The target is a CARDB domain-containing protein from Candidatus Micrarchaeota, possibly a single domain of it.

Target sequence: MTTFHISTKFYPIRLNAFMRNEVELTIEIENTGKEPLWTQCEVAVPAAVSLAADKEVERGRINVGIVNPNEIMTKKCKIYGSAKSYPDVYSIKLTVYGFGKDAAIVAREDKTVELRCERIR

Starting nanobody, numbered sequentially along the chain: QVQLQESGGGLVQAGGSLRLSCAASGNIDENFVLGWYRQAPGKEREFVAGILGDGPLYADSVKGRFTISRDNAKNTVYLQMNSLKPEDTAVYYCAATDLLTGTRYWGQGTQVTVSS

Here is the predicted structure of the unmutated complex.
């Protein structure tokens, strides 16, 4: 049984290689379970990109808040390219944690999404 | 490396109110749930209320009567208990739970006694 449904999109749909630029990752998290949950989303990116401008940040956790049954919460984060961002298809790992009243993990959903990084001539 | 100190317990008549405080110290960040549990004589410790950031959750038995809140500047969590009933009589424990590791820290507890 899956408690969370995760949908994602990028805008723009790709990074440009070897330069400073960014994409916005939109994450939609639906609670398909029966109980409200404290919800967090962890985002992990490869070292060739970053979750922060001008710093190397490979992992971050987003507080989503309480997600009620059948509620969809939307969060956004940016993924930054730099001079070291070579052409590749990067795996962006998402982990959504749901915590019940006793602060115990009662739900977990993993999703891997691919971010294309391409050279512009 | 988290220490918790409760205060505010005492004796109150049914229908009355009390406010519990829990001062937290040590390495507490945004990934901690701060909360309250209670244990009546002969019963197991039970969840009362918890808060993560600004998001509270309550046990069904206290919804509408108890309010949990947090003062981040003082690193203190409060439990406002209204419309108290004799069945609310218990030792109330503050707890801090690190959602990243699952580690939980406990205070020593404060007695709340509700007389009829």
């Amino acid at each position: 049984m899956t408690t969370f449904h995760i949908s994602t999109k990028f805008y723009p749909i790709r990074l440009n290689a070897f330069m400073r630029n960014e994409v916005e990752l939109t994450i939609e998290i639906e609670n398909t379970g029966k109980e409200p949950l404290w919800t967090q989303c962890e985002v992990a990116v490869p070292a060739a990109v970053s979750l922060a401008a001008d710093k190397e940040v490979e992992r971050g956790r987003i507080n989503v808040g309480i997600v009620n049954p059948n509620e969809i919460m939307t969060k956004k984060c940016k993924i930054y390219g730099s001079a070291k961002s070579y052409p590749d298809v990067y795996s962006i790992k998402l982990t959504v944690y749901g915590f019940g009243k006793d602060a115990a993990i009662v739900a977990r959903e993993d999703k891997t999404v691919e971010l294309r990084c391409e050279r512009i001539r | 490396q988290v220490q918790l100190q409760e205060s505010g317990g005492g004796l109150v008549q049914a229908g009355g109110s009390l406010r519990l405080s829990c001062a937290a110290s040590g390495n507490i960040d945004e990934n901690f749930v701060l909360g309250w549990y209670r244990q009546a004589p002969g019963k197991e410790r039970e969840f009362v209320a918890g808060i993560l950031g600004d998001g509270p959750l309550y046990a069904d038995s206290v919804k509408g009567r108890f309010t949990i809140s947090r003062d981040n500047a003082k690193n203190t969590v409060y439990l406002q208990m209204n419309s108290l009933k004799p069945e609310d009589t218990a030792v109330y424990y503050c707890a801090a739970t690190d959602l990243l590791t699952g580690t939980r820290y406990w205070g020593q507890g404060t007695q709340v006694t509700v007389s009829s």

Every structure and every change in binding described here is a computed prediction, not a measurement.

Is L100→V a predicted gain, loss or wash? The binder's L100, in CDR3, rests against the target's R61.

Result: A gain, so this design becomes the incumbent. V100 still lies against the target's R61, and the contacts alone don't explain the improvement. A shorter, branched side chain may fit more comfortably beside the arginine.

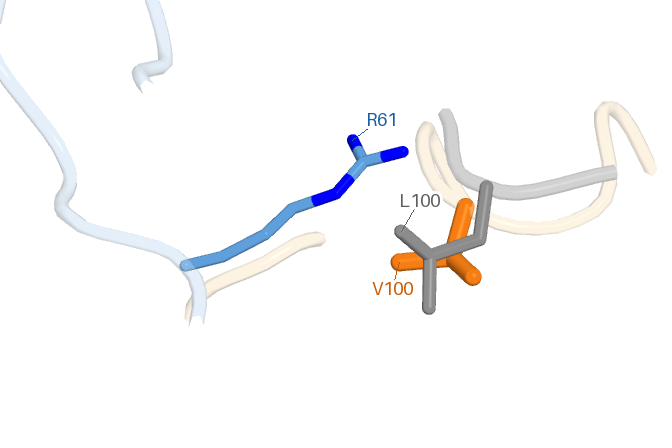
L100→V beside the target's R61, with the old side chain gray, the new one orange and target residues blue. Here and below, any dashes link polar atoms that lie close in one sampled model; the discussion ignores those that don't recur across predictions.

Does the I51→N design hold onto the target as well as the incumbent? The binder's I51, in CDR2, only grazes the target's W38.

Result: No, its predicted hold is far weaker, and no reliable pose emerges. This position usually points into a nanobody's core, so a polar asparagine may unsettle the support beneath CDR2.

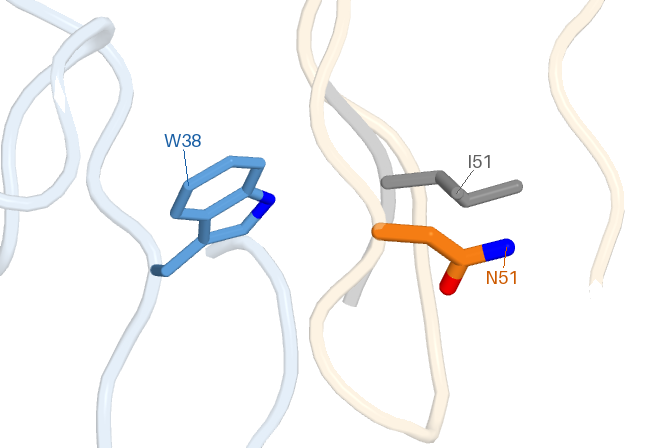
I51→N near the target's W38.

How does a design with I51→V and T97→M compare with the incumbent? The binder's I51 brushes the target's W38, and T97 in CDR3 sits against the target's A103.

Result: It is predicted to underperform. Both new residues keep the old contacts, but packing shifts nearby: the binder's V33 leaves the target's A103, and the binder's F47 trades the target's D102 for W38. The longer methionine may crowd its neighbours, though neither substitution is tested alone.

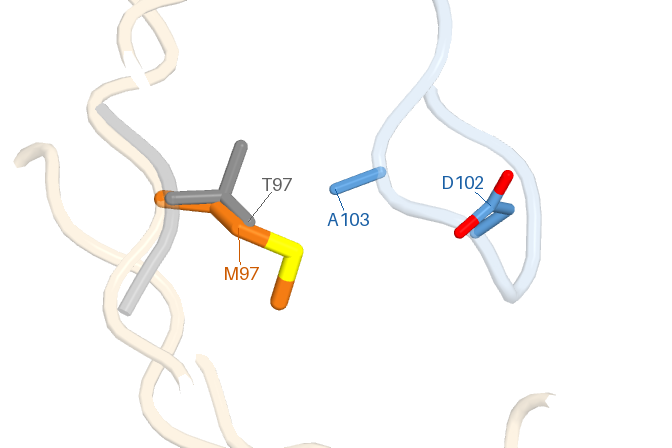
T97→M with the target's D102 and A103.

A quick check on L52→Y, L57→S and T97→N: gain, loss or wash? In CDR2, L52 leans on the target's W38, and L57 covers the target's P36, W38 and I66. The binder's T97 meets the target's A103.

Result: A large predicted loss, with the binder in a different pose. Y52 now lies against the target's Q40, R61 and I62, S57 hydrogen-bonds to the target's W38 and N63, and N97 bonds to the backbone of the target's A103. These polar contacts probably cannot replace two leucines covering a hydrophobic patch.

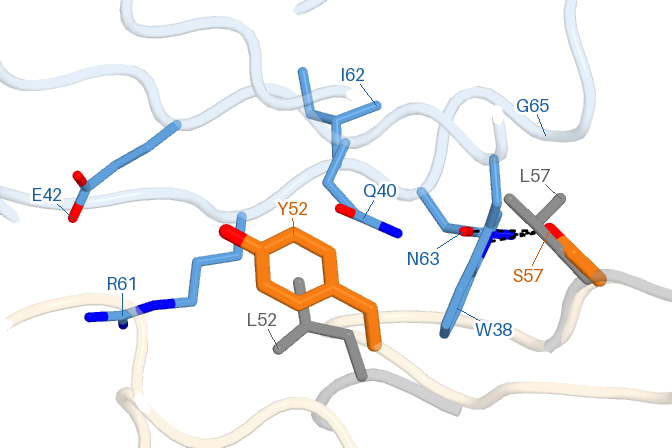
L57→S and L52→Y near the target's W38, Q40, R61, I62 and N63, with the old binder laid onto the new pose.

With I51→V, G55→N and Y58→F, does the binder hold on as well as before? All three are in CDR2. I51 skims the target's W38, while G55 and Y58 make backbone hydrogen bonds with the target's W38 and K101, respectively.

Result: Yes, about as well by prediction, and the incumbent stays. Both backbone bonds survive. N55 adds packing on the target's G65 and I66, while the binder's Y37 and F47 stop packing on the target's D102, so the changes may cancel. Valine, branched like isoleucine, seems tolerable at 51 in this company.

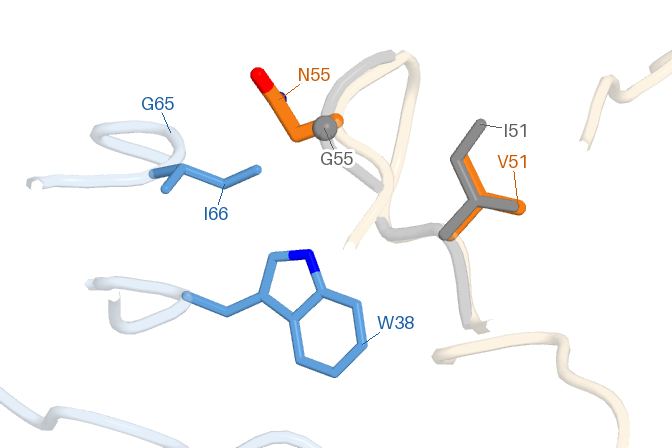
G55→N and I51→V with the target's W38, G65 and I66.

How do G50→Y, P56→A and R104→L measure up against the incumbent? In CDR2, G50 and P56 lightly touch the target's W38, and P56 also reaches the target's I66. R104 in CDR3 forms a salt bridge with the target's D102 and hydrogen-bonds to its backbone.

Result: They are predicted to underperform badly, with no dependable pose. Leucine cannot pair with a charge, tyrosine may not fit where glycine sat, and losing proline may loosen the loop. Any of these could be responsible.

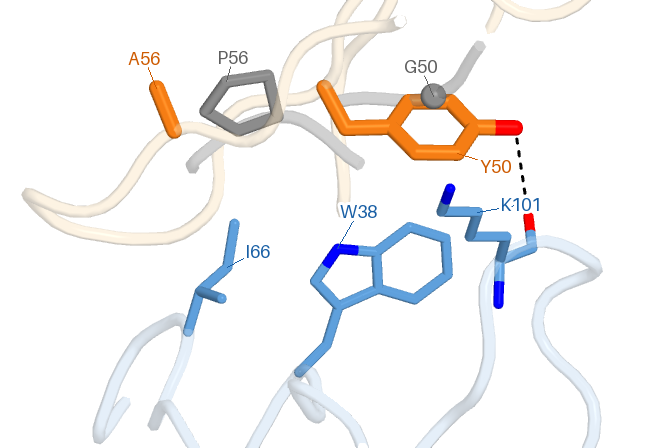
G50→Y and P56→A near the target's W38, I66 and K101.

Do N31→Y, L57→G and R104→Q add up to a gain, a loss or a wash? N31 in CDR1 hydrogen-bonds to the target's Q40. The binder's L57 covers the target's P36, W38 and I66, and its R104 pairs with the target's D102.

Result: A large predicted loss, and the binder finds no convincing placement. The design alters a hydrogen-bonding residue, strips away a hydrophobic side chain and neutralizes a salt bridge all at once, so the cost cannot be apportioned.

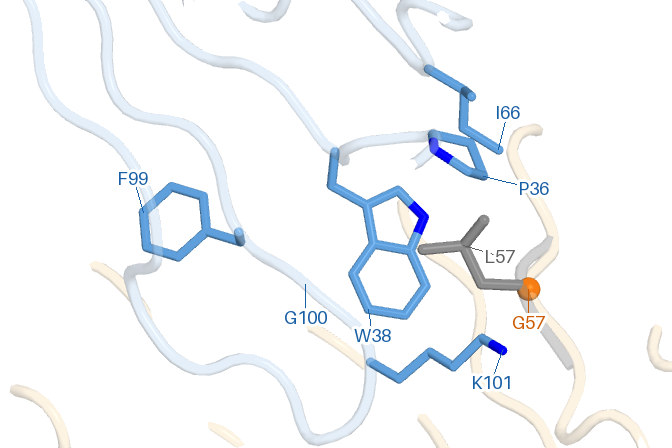
L57→G near the target's P36, W38 and I66, with the variant laid onto the earlier pose.

Does a design with V33→R and L57→M keep its grip on the target? V33 in CDR1 nestles against the target's W38 and A103, and the binder's L57 lies over the target's P36, W38 and I66.

Result: Yes, and the predicted grip improves, making this the incumbent. R33 keeps both contacts and adds a hydrogen bond to the backbone of the target's K101. M57 extends its coverage to the target's L37, though the binder's Y37 and F47 lose their packing on the target's D102. Arginine can pack with its stem and bond with its tip, while flexible methionine can mould to a hydrophobic surface. Either or both may explain the gain.

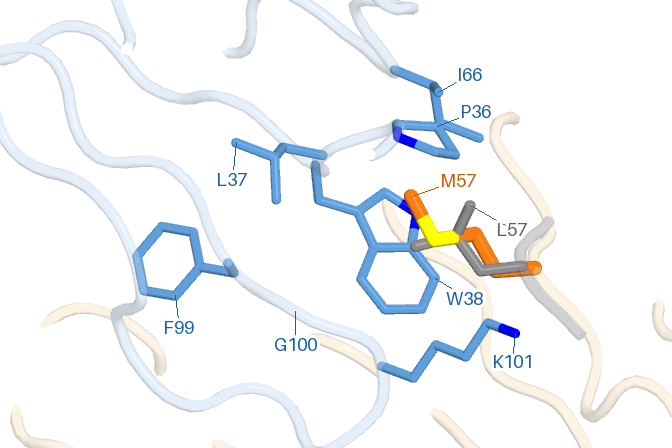
L57→M with the target's P36, L37, W38 and I66.

Where do E30→L, N31→S and T97→W stand relative to the incumbent? In CDR1, E30 makes a backbone hydrogen bond with the target's N63, and N31 bonds to the target's Q40. The binder's T97 touches the target's A103.

Result: They are predicted to fall far below it, without a trustworthy pose. Tryptophan may be too bulky for threonine's place, and serine may be too short to reach the target's Q40, but neither idea is tested separately.

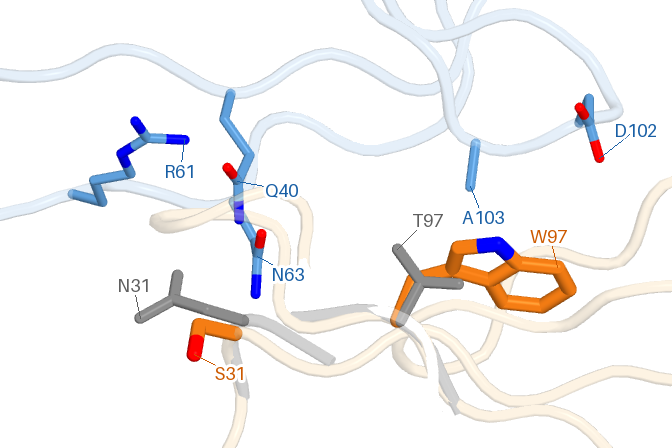
T97→W and N31→S near the target's Q40, D102 and A103, with the variant laid onto the earlier pose.

Gain, loss or wash for E30→D, R33→V and V100→L? The binder's E30 bonds through backbone with the target's N63, and its V100 rests on the target's R61. Its R33 packs against the target's W38 and A103 and bonds to the backbone of K101.

Result: A predicted loss. D30 and L100 preserve the old contacts, and V33 keeps the packing but cannot make the hydrogen bond. That missing bond is a plausible cause, as is undoing the helpful valine at 100.

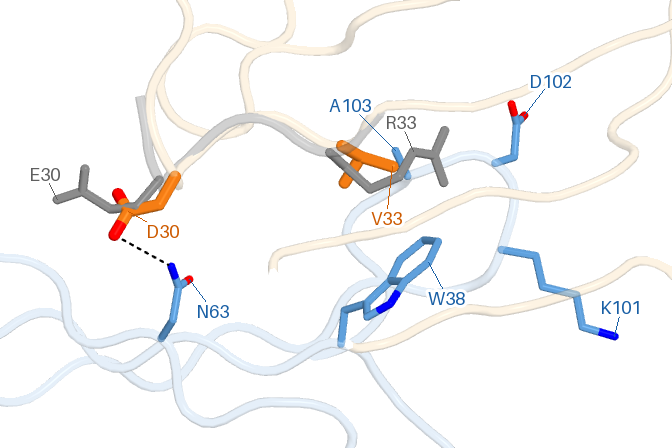
R33→V and E30→D with the target's W38, N63, K101 and A103.

After L52→V and L99→M, does the binder still hold on as well? Its L52 leans on the target's W38. L99 in CDR3 contacts the target's Q40, F99 and A103 and makes a backbone hydrogen bond with the target's R61.

Result: No, predicted binding is much weaker and the pose is uncertain. Both replacements are hydrophobic, which suggests that shape matters at one or both sites.

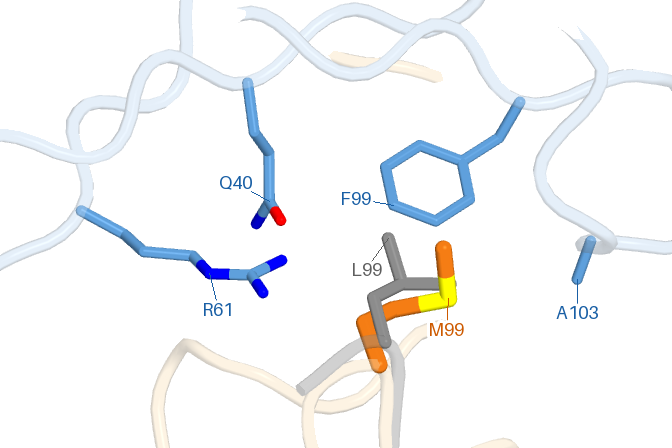
L99→M near the target's Q40, R61, F99 and A103, with the variant laid onto the earlier pose.

How does CDR2 with G53→N, G55→A and Y58→A fare against the incumbent? G53 has no consistent contact with the target, while G55 and Y58 make backbone hydrogen bonds with the target's W38 and K101, respectively.

Result: It is predicted to outperform and becomes the incumbent. N53 grazes the target's N63, and A55 keeps its backbone bond while adding packing on the target's I66. A58 gives up its bond and only brushes the target's K101, and the binder's M57 leaves the target's L37. The binder's K63 also no longer sits close to the target's like-charged K101. Reduced repulsion, extra packing and a stiffer loop with fewer glycines could all contribute.

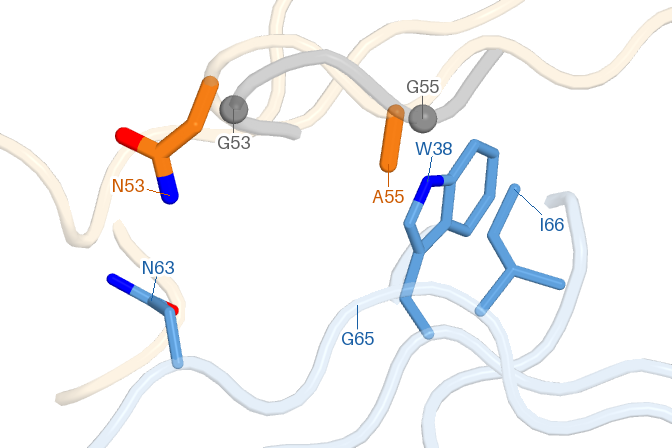
G55→A and G53→N with the target's W38, N63, G65 and I66.

Is the pair R33→L and V100→Y a gain, a loss or a wash? The binder's R33 lies against the target's W38 and A103 and bonds to the backbone of K101. Its V100 touches the target's R61.

Result: A large predicted loss. Both new side chains retain the packing, but L33 cannot make the hydrogen bond, and the binder's Y37 loses its own bond to the target's D102. Weaker anchoring on that target loop is a likely factor, and tyrosine may also be too large at 100.

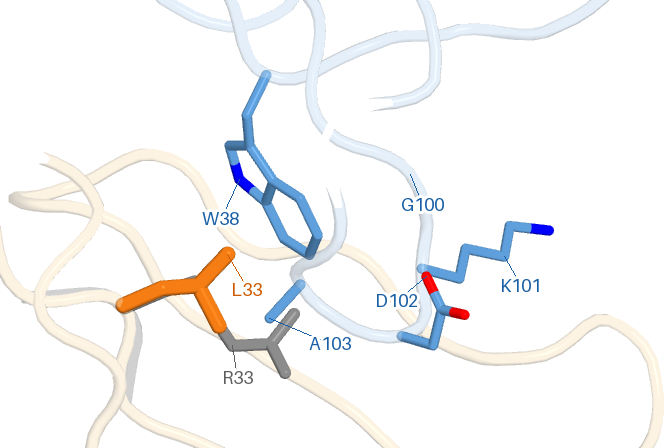
R33→L with the target's W38, K101, D102 and A103.

Does the design with R33→I, A58→W and T97→I hold on as firmly as the incumbent? The binder's R33 meets the target's W38, A103 and K101 backbone. Its A58 skims the target's K101, and its T97 sits on the target's A103.

Result: No, it is predicted to hold less well. I33 and I97 keep their packing, and W58 restores a backbone bond with the target's K101. However, the bond from position 33 disappears, and the binder's L99 leaves the target's A103. Hydrophobic packing alone again seems a poor substitute for arginine, although the other changes cloud the comparison.

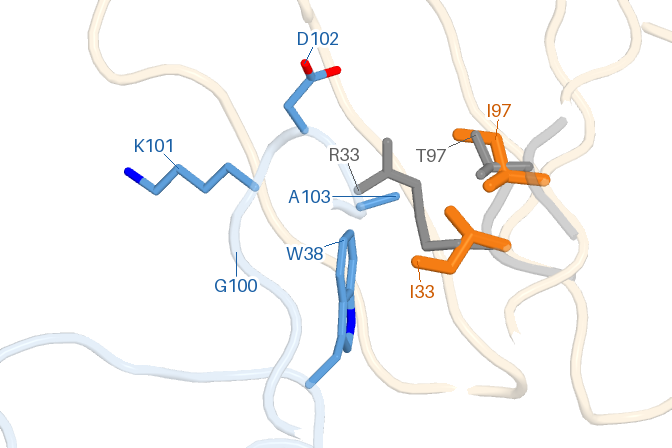
R33→I and T97→I with the target's W38, K101, D102 and A103.

How does I51→L alone compare with the incumbent? The binder's I51 has only its glancing contact with the target's W38.

Result: It is predicted to underperform by a wide margin. L51 still grazes that tryptophan, and the binder's R33 gains a bond to the backbone of the target's G100. But three framework and CDR3 links break: Y37's hydrogen bond and R104's salt bridge to the target's D102, and D60's salt bridge to the target's K101. Moving the side chain's branch point probably changes core packing enough to shift the binding face.

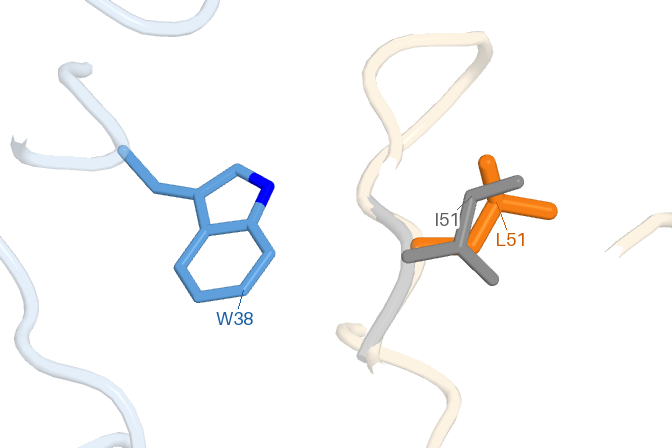
I51→L near the target's W38.

On the current incumbent, are E30→D, R33→V and V100→L a gain, a loss or a wash? As before, the binder's E30 bonds with the target's N63, its R33 meets the target's W38, K101 and A103, and its V100 touches the target's R61.

Result: A predicted loss, this time a large one. D30 still hydrogen-bonds to the target's N63 and the packing persists, but V33 again lacks the bond to the target's K101 backbone. The contacts don't explain why the penalty is larger here.

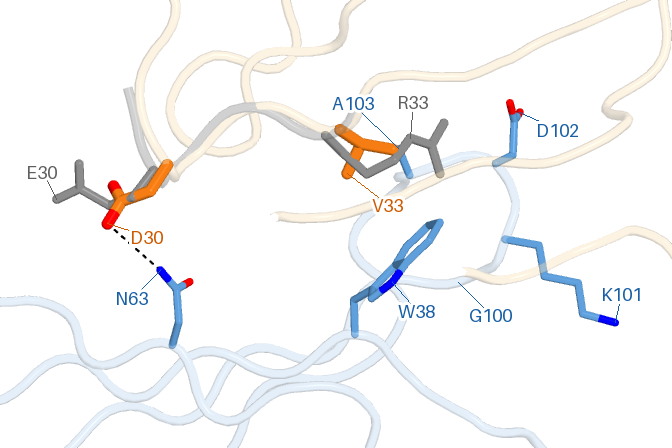
R33→V and E30→D with the target's W38, N63, K101 and A103.

Does the binder keep its hold with L52→I and L99→I? Its L52 rests on the target's W38, and its L99 on the target's F99 and A103.

Result: No, the predicted hold is far weaker, with no settled pose. Isoleucine matches leucine in size but branches nearer the backbone, so at least one of these sites appears sensitive to exact shape.

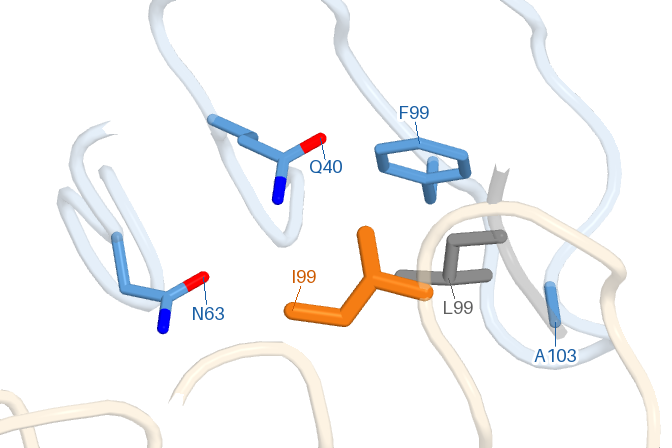
L99→I near the target's Q40, F99 and A103.

How do N31→E, L52→I and L99→W compare with the incumbent? The binder's N31 bonds to the target's Q40, and its two leucines cover the target's W38, F99 and A103.

Result: They are predicted to do far worse, and no credible pose appears. Glutamate adds length and charge, and tryptophan adds considerable bulk. L52→I is shared with the previous design, so it could also account for both losses.

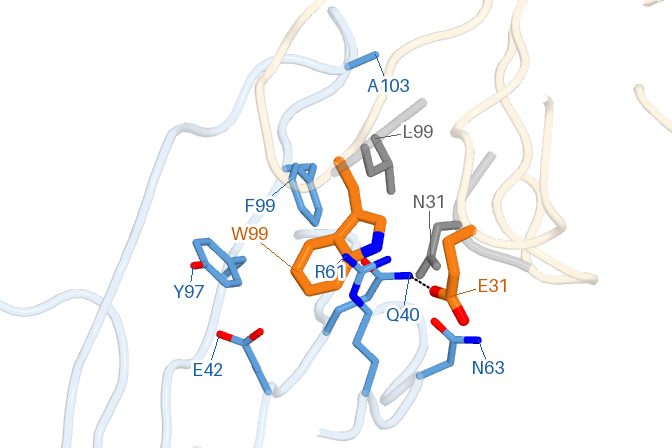
L99→W and N31→E near the target's Q40, R61, F99 and A103.

What about I51→L with N53→A: gain, loss or wash? In the binder's CDR2, I51 lightly touches the target's W38, and N53 the target's N63.

Result: A large predicted loss, with the binder's placement left in doubt. I51→L was already costly alone, so this says little about alanine at 53.

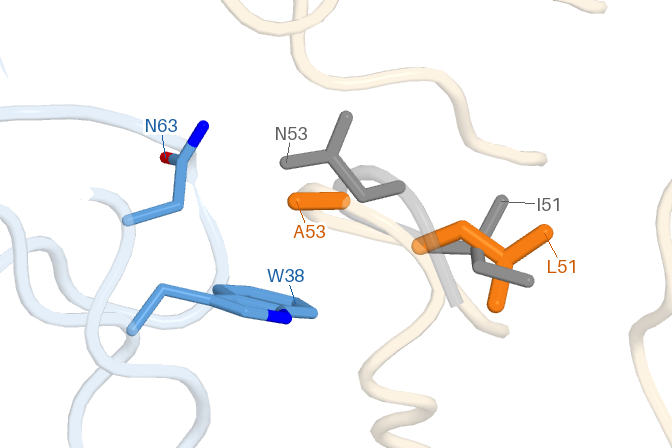
N53→A and I51→L near the target's W38 and N63, with the variant laid onto the earlier pose.

The best design overall carries V33→R, G53→N, G55→A, L57→M, Y58→A and L100→V. It is predicted to bind far better than the starting nanobody, with a confidently modelled interface.

Final sequence: QVQLQESGGGLVQAGGSLRLSCAASGNIDENFRLGWYRQAPGKEREFVAGILNDAPMAADSVKGRFTISRDNAKNTVYLQMNSLKPEDTAVYYCAATDLVTGTRYWGQGTQVTVSS

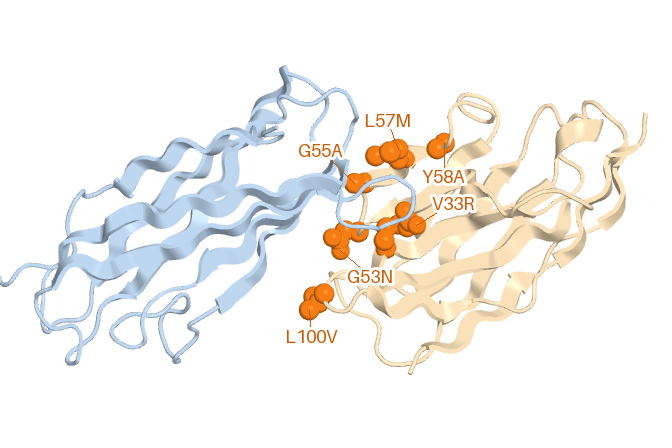
The whole final complex, with the target pale blue, the binder pale orange and side chains that differ from the start as orange spheres.

The predictions favor a binder that covers the hydrophobic patch around the target's W38 and anchors the neighbouring K101–A103 loop. On the patch, they favor leucine at binder position 52, methionine at 57 and alanine at 55. On the loop, they favor arginine at binder position 33, which both packs and bonds to the backbone. The binder's D60 pairs with the target's K101, and its Y37 and R104 hold the target's D102.

Around these, the favored binder has E30 and N31 bonding with the target's N63 and Q40, a compact T97 on the target's A103, L99 on the target's F99 and A103, and a small V100 against the target's R61.

Designs fare worse in the predictions when they swap the binder's R33 for a hydrophobic residue, remove the charge at 104, shrink 57, enlarge 97 or replace the leucines at 52 and 99, though all that evidence comes from combined substitutions. The clearest warning concerns the binder's I51: it hardly contacts the target, yet asparagine or leucine there is enough to cause a large predicted loss.